Mutating a minibinder against glucose-inhibited division protein B

The starting design is a 64-residue minibinder with three helices, set against a mostly helical patch of glucose-inhibited division protein B from Ilumatobacter. All structures and binding effects here are inferred by computation, not observed in experiments.

The target, possibly one domain of the protein: MVMSSRRARLIVMDLDDLTAALTLSQRLGFLGDRPIPEVIEHAGGFVDALDDVRGRVVDLGSGGGVPGLVIAQQRPDLALTLVDRRTKRTDFLDRMVHRYRLRDRVSVEACDTDSLIGREGGTFDAAVARGFGPPMFTLETGVKLVRPGGVVVISEPPDGDRWDADAVAALGVYRRVSGAGVAVFERR

The starting design: MREYELDDDDIEFLEEADNMTPEEYWAALEERLRASGLGGKIDSDTMMDYSLEILAKIMKKEAQ

The predicted pose of the binder on its target:
């Protein structure tokens, strides 16, 4: 028997694949009723905030796959961990990861964030969150997951000033200037 | 010639799906799979794959 080594062809989730996955997510009730092209466009703020990030990114409360699946599609160079403790969401995400052959760089964790912090705290290059929980709880959770010098990117409503400067400083983070729709923090 | 065509049942299902709750959609998808003559257990993975196949058919037609 002759064993030959072949380079695997890169299988990349294209925009149509992403659109189909998010449409299914929406029909299953894991996303709201906003048109999927607009959902993808809005997630662009997370992608922009990660422009200088390499390595490992965690999506906290990934839910119906936003921003996690959008980042996976637009940044195939990143390793992603999609976290949610709701098993219907993680079953959906795991199926999408399987169907689109993302398993070499995208993993799904059906766990609470305290468990994840205990196993992998301080090891991520970035954490992202959209609608995960109260703003300071979300930030603190992200800070515990990223390495020093890592970033935490959190969705920001248009009216935007949810951040107590003293509480942010107490977490050991520096707020960066960021584009619309997100707040970006760097762990010192 | 197109490589793949939608049938009338696929198109009708997707039109009806726009007016369904998530629970109605999941139930309709299961009913549709059972009607197709599947003799085994229908699990959530099969239901999700089936939904994605129909969506892929529609998106392919709309791109042309």
């Amino acid at each position: 028997m002759v064993m030959s080594s072949r380079r695997a062809r890169l299988i990349v989730m294209d925009l149509d694949d992403l659109t189909a996955a998010l449409t299914l997510s929406q029909r299953l009730g894991f996303l709201g009723d906003r048109p999927i092209p607009e959902v993808i466009e809005h997630a662009g703020g997370f992608v922009d905030a990660l422009d200088d990030v390499r390595g490992r990114v965690v999506d906290l409360g990934s839910g119906g796959g936003v921003p996690g699946l959008v980042i996976a599609q637009q940044r195939p160079d990143l390793a992603l961990t999609l976290v949610d403790r709701r098993t219907k969401r993680t079953d959906f995400l795991d199926r999408m990861v399987h169907r689109y052959r993302l398993r070499d760089r995208v993993s799904v964790e059906a766990c609470d964030t305290d468990s994840l912090i205990g196993r992998e705290g301080g090891t991520f290059d970035a954490a992202v969150a959209r609608g995960f929980g109260p703003p300071m709880f979300t930030l603190e959770t992200g800070v515990k997951l990223v390495r020093p010098g890592g970033v935490v990117v959190i969705s920001e409503p248009p009216d935007g000033d949810r951040w107590d400067a003293d509480a942010v400083a107490a977490l050991g983070v520096y707020r960066r200037v960021s584009g619309a729709g997100v707040a970006v923090f760097e762990r010192r | 010639m197109r490589e793949y065509e939608l049938d009338d049942d696929d198109i009708e299902f997707l039109e009806e799906a726009d007016n369904m709750t998530p629970e109605e959609y999941w139930a309709a998808l299961e009913e549709r799979l059972r009607a197709s003559g599947l003799g085994g257990k229908i699990d959530s993975d099969t239901m999700m794959d089936y939904s994605l196949e129909i969506l892929a058919k529609i998106m392919k037609k709309e791109a042309q």

Binder helix 3 lays M48, L52, L55 and M59 along a surface that includes target A20, T23, L24, F92 and M96. Beside them, binder D45, D49 and E53 form salt bridges with the target's R95 and R99. On helix 2, P22, Y25 and W26 cover target R27 to G29, while D18 of helix 1 pairs with target R27. Each step mutates the incumbent, the best design so far, and is judged against it.

1. Should A17G with L52S be considered a gain-of-binding variant? Result: No, predicted binding falls sharply. Binder L52 nestles among target A20, L24, M96 and R99, while binder A17 only grazes R27. The variant cannot be placed reliably. Serine probably leaves a hydrophobic hollow unfilled, though glycine may also loosen helix 1.

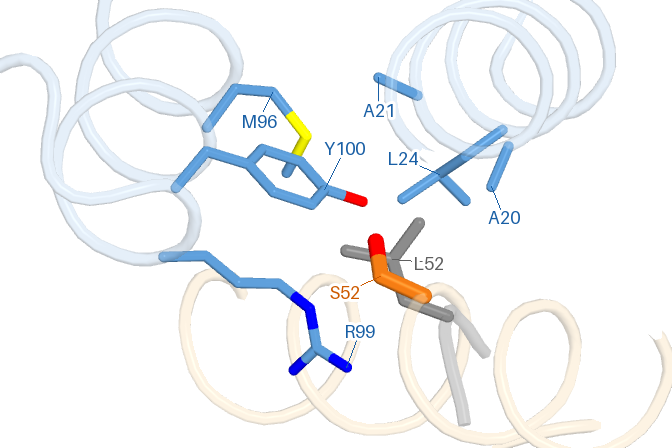
L52S overlaid on the earlier pose, with the old side chain gray, the new one orange, and target A20, A21, L24, M96, R99 and Y100 blue. These views use one predicted model apiece and draw its polar contacts as dashes; only those that persist from model to model count as bonds in the text.

2. What verdict would you give Y25E with D45N? Result: Unfavourable; modelled binding goes far down. The pair removes an aromatic ring from target R27 and a negative charge from target R95. No dependable complex emerges, and either loss could be responsible.

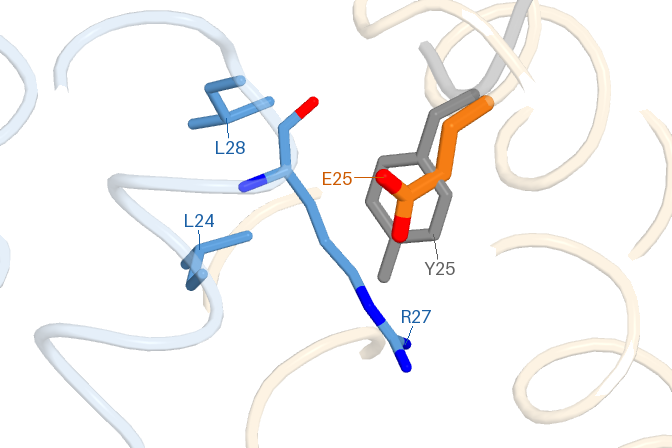
Y25E overlaid on the earlier pose, with target L24, R27 and L28.

3. How would D45E with E53K change the interaction? Result: It is predicted to weaken it. Binder D45 and E53 pair with target R95 and R99 respectively, and the variant's placement is uncertain. Lysine may repel R99, and the longer glutamate may meet R95 less neatly.

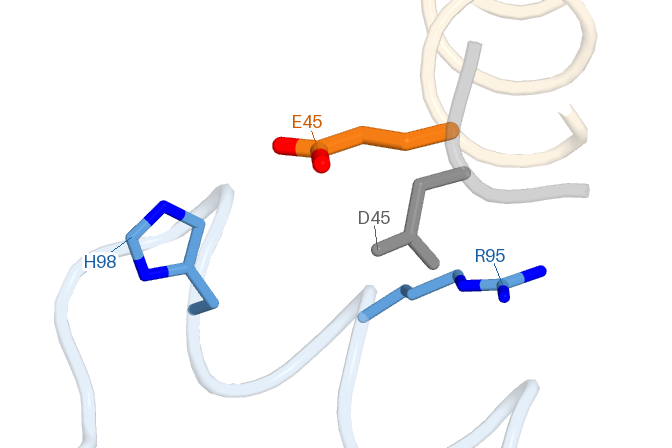
D45E beside target R95 and H98.

4. Is M48E a gain-of-binding mutation? Result: No, it brings a large computed loss. Binder M48 lies against target L24, F92 and R95, whereas the mutant finds no convincing fit. Burying a charge in this greasy spot probably costs more than the nearby arginine can repay.

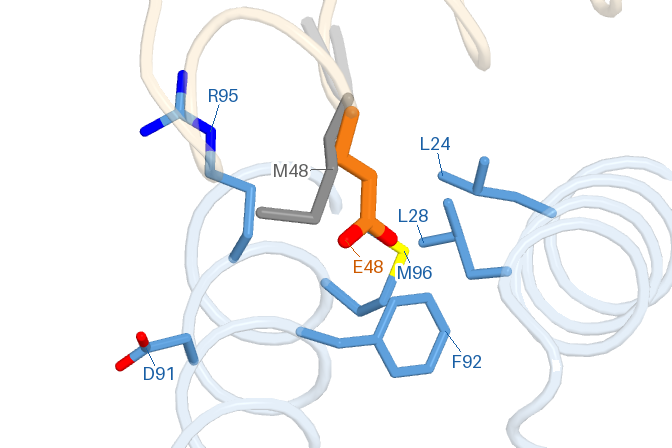
M48E overlaid on the earlier pose, among target L24, L28, D91, F92, R95 and M96.

5. What is the verdict on D49E? Result: Unfavourable; predicted binding drops steeply. Binder D49 bridges target R95 and R99, and with glutamate there is no trustworthy arrangement to inspect. Since the charge is unchanged, reach and geometry seem to matter here.

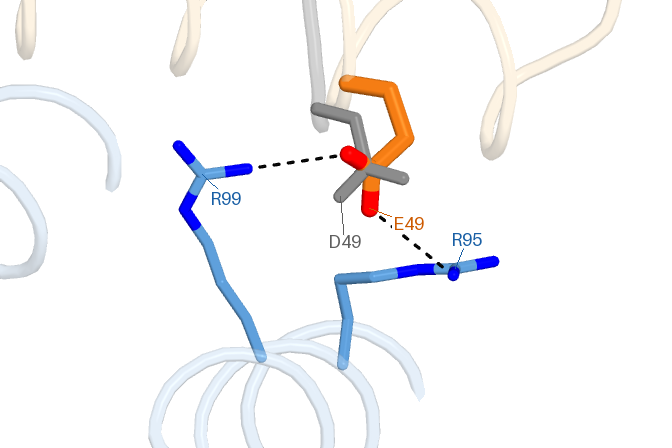
D49E with target R95 and R99.

6. How would P22V with E53K affect binding? Result: It is expected to weaken it greatly. Binder P22 rests on target L28 and G29, and E53 pairs with R99; the variant's contacts are unresolved. Valine may disturb the start of helix 2. Both variants carrying E53K lose ground, but it is never tested alone.

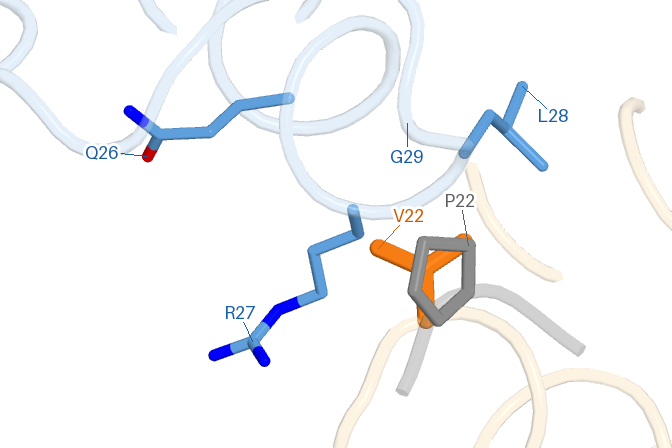
P22V near target Q26, R27, L28 and G29.

7. Should A56Y count as a gain-of-binding variant? Result: Yes, it gains predicted binding and becomes the incumbent. Alanine has no lasting contact here. Tyrosine reaches target D17 and A20 and hydrogen-bonds to D17 and Y100. Its ring and hydroxyl appear to suit a patch offering both packing surface and polar partners.

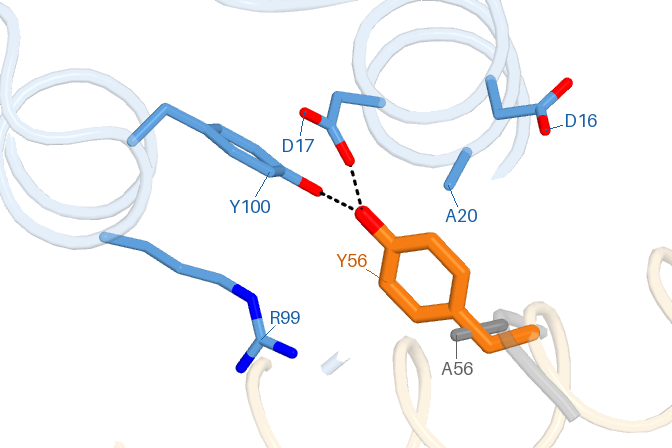
A56Y with target D16, D17, A20, R99 and Y100.

8. How would you judge L52M with L55F? Result: Unfavourable; computed binding goes down. Binder M52 keeps target M96 and picks up R95 but lets go of A20, L24 and R99. F55 adds A20 and R27 to leucine's T23 and L24. Helix 2 gains contact with target L28, yet binder D49 loses its bridge to R99, M48 leaves L24, and D45 nears the like-charged target D91. The reshaped side chains may unsettle helix 3.

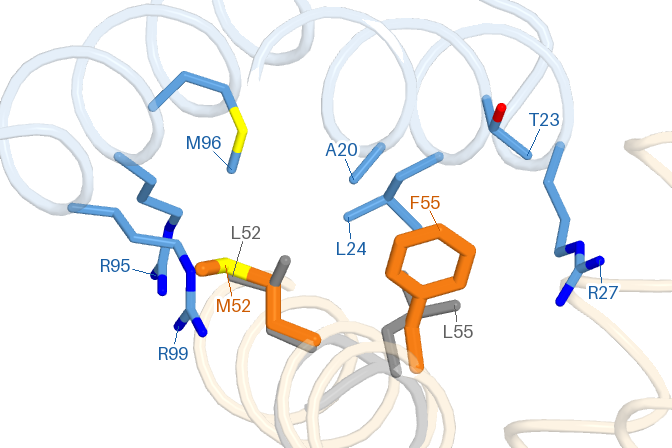
L52M and L55F, with the old binder overlaid on the new pose, beside target A20, T23, L24, R27, R95, M96 and R99.

9. What would L52F with Y56N do to the interaction? Result: It would weaken it severely, by prediction, leaving no credible binding mode. Phenylalanine may crowd leucine's niche by target A20 and L24, while asparagine is probably too short to replace tyrosine's bonds to target D17 and Y100.

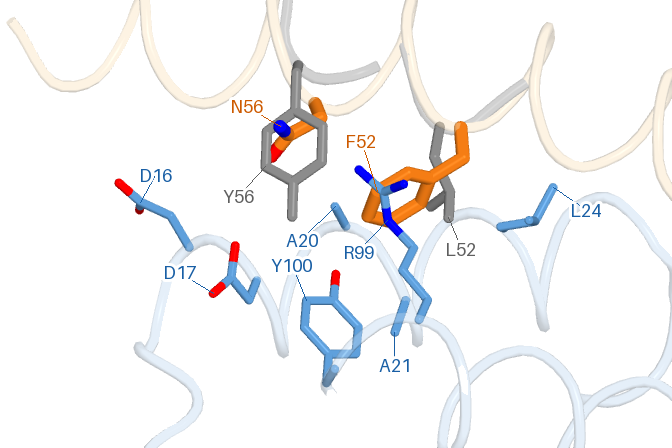
L52F and Y56N with target D16, D17, A20, A21, L24, R99 and Y100.

10. Does S51A with L55I make a gain-of-binding variant? Result: Yes, modelled binding rises, and both mutations carry forward. Binder A51 settles against target L24, which serine only brushes, and I55 adds target A20 while keeping T23 and L24. A snugger nonpolar fit is plausible, though the credit cannot be divided.

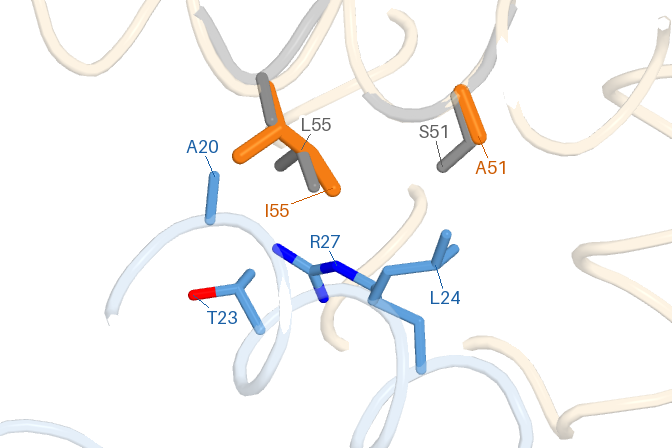
S51A and L55I with target A20, T23, L24 and R27.

11. What verdict fits T21S with I58N? Result: Favourable; predicted binding goes up, making this the incumbent. Neither binder position 21, in a loop, nor 58, on helix 3, touches the target consistently before or after, and A51 eases away from target L24. The contacts do not explain this gain.

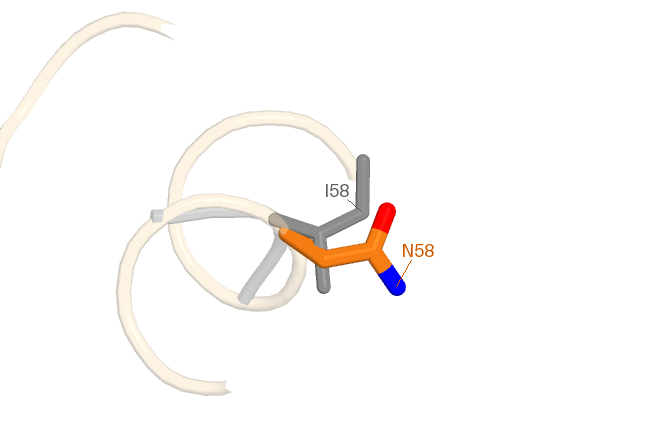
I58N, with no target residue close enough to draw.

12. How would D45H with A51E alter the interaction? Result: A large weakening is predicted. Histidine removes the acid paired with target R95, and glutamate puts a charge where alanine skims the nonpolar target L24. Either could hurt, but the variant's position is too uncertain to say more.

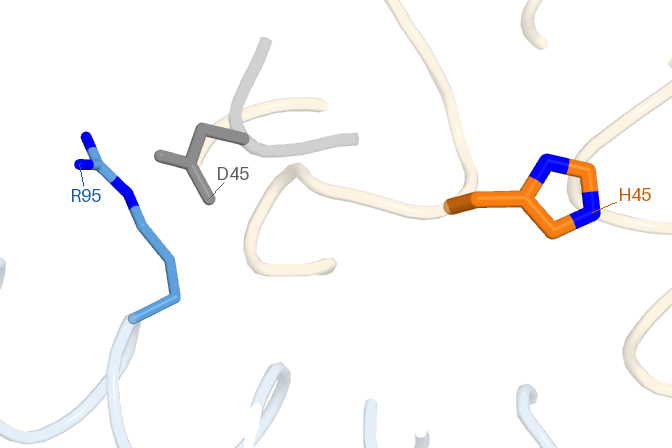
D45H overlaid on the earlier pose, beside target R95.

13. Should D49Q with A51M be called a gain-of-binding variant? Result: No, it loses much of its computed binding. Binder Q49 offers a hydrogen bond to target R99 in place of salt bridges to R95 and R99. M51 now leans on target L24 and L28, but binder P22 loses its packing with L28, as does D45 with R95. The missing charge, the added bulk or both may be to blame.

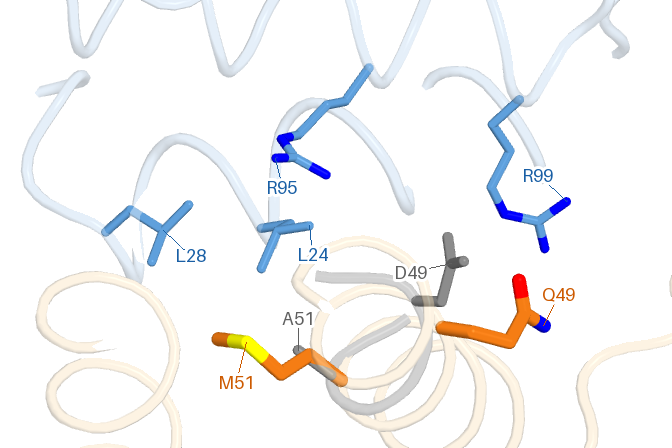
D49Q and A51M with target L24, L28, R95 and R99.

14. What is your verdict on A17D with Y56F? Result: Unfavourable; expected binding plunges. Binder position 17 loses the backbone hydrogen bond it makes to target R27 in the incumbent, and binder D18 loses its salt bridge there. Lacking a hydroxyl, F56 gives up the bonds to target D17 and Y100 and lies against D16. A new bridge from binder K60 to target D16 apparently cannot offset disruption at both sites.

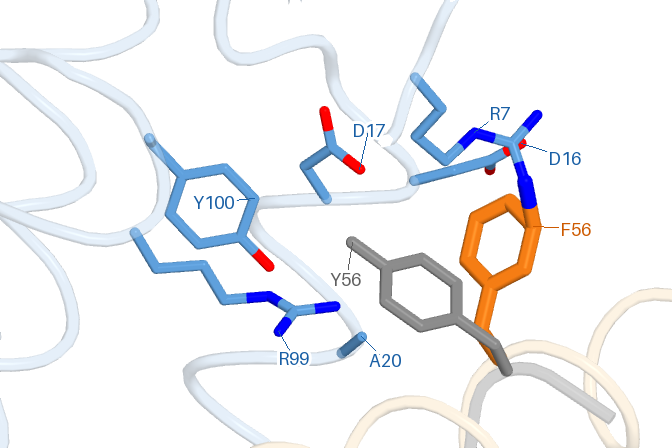
Y56F with target R7, D16, D17, A20, R99 and Y100.

15. How would Y25N with M48V change binding? Result: It is modelled to weaken it drastically. Binder N25 drops the ring's contacts with target R27 and L28, and V48 keeps R95 but misses L24 and F92. The binder shifts, with A51 regaining target L24 and D49 parting from R95. Both replacements seem too small for their places.

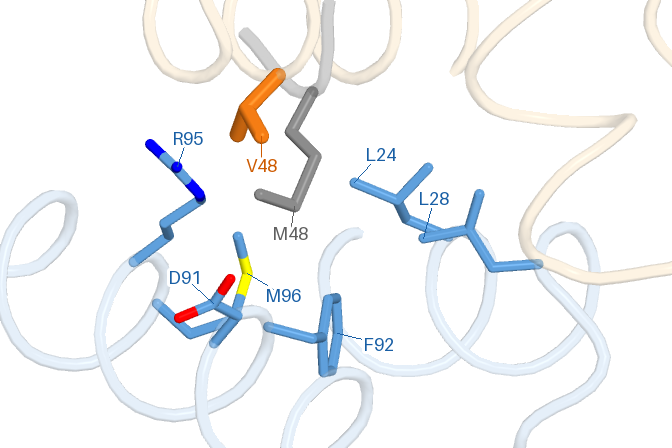
M48V among target L24, L28, D91, F92, R95 and M96.

16. Is L14A a gain-of-binding mutation? Result: No, predicted binding is about neutral, and the incumbent stays. On helix 1, L14 has only glancing contact with target R27, and A14 makes a backbone hydrogen bond to it. The leucine side chain probably adds little to the interface.

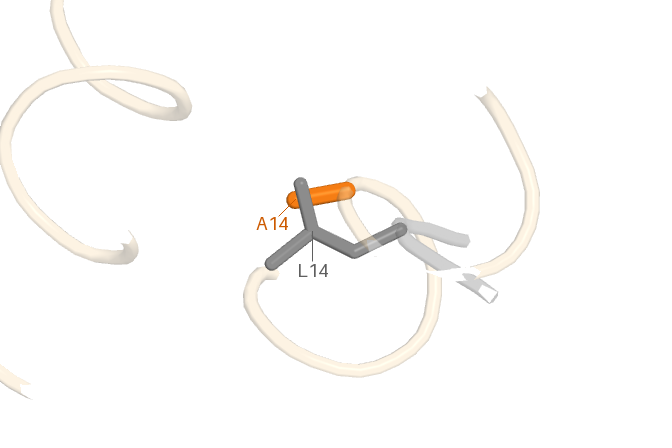
L14A, with no target residue close enough to draw.

The best design is the one from step 11. It carries T21S, S51A, L55I, A56Y and I58N, has a confidently modelled interface, and is predicted to bind far better than the start.

The final design: MREYELDDDDIEFLEEADNMSPEEYWAALEERLRASGLGGKIDSDTMMDYALEIIYKNMKKEAQ

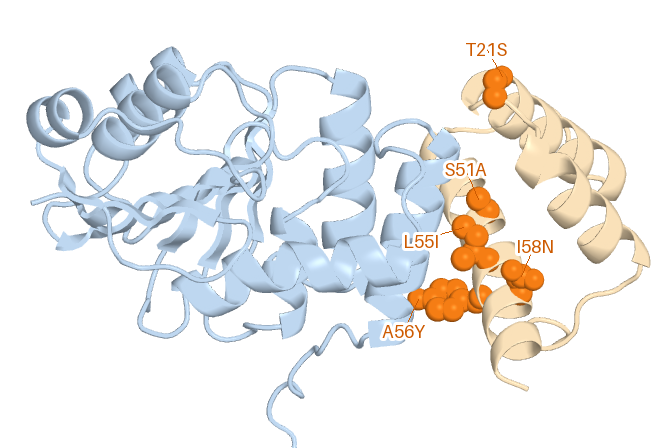
The final complex, with the target pale blue, the binder pale orange and side chains that differ from the start as orange spheres.

So what does this target want? The predictions favour a closely fitted hydrophobic stripe on binder helix 3: methionine at 48 against target L24 and F92, leucine at 52 among A20, L24 and M96, and isoleucine at 55 together with alanine at 51. Binder M59, never varied, extends the stripe. Tyrosine at 56, bonding to target D17 and Y100, gives the only gain traceable to a single mutation.

Around that stripe, the predictions favour acids facing the target's arginines: aspartate specifically at binder 49, with less direct support for D18, D45 and E53. Binder P22 and the aromatic Y25 and W26 cover target R27 to G29. The clearest things to avoid are a glutamate buried at 48 and a longer acid at 49. Paired mutations also caution against replacing L52, putting lysine at 53, adding bulk or charge at 51, shrinking 25 or 48, and removing the hydroxyl at 56.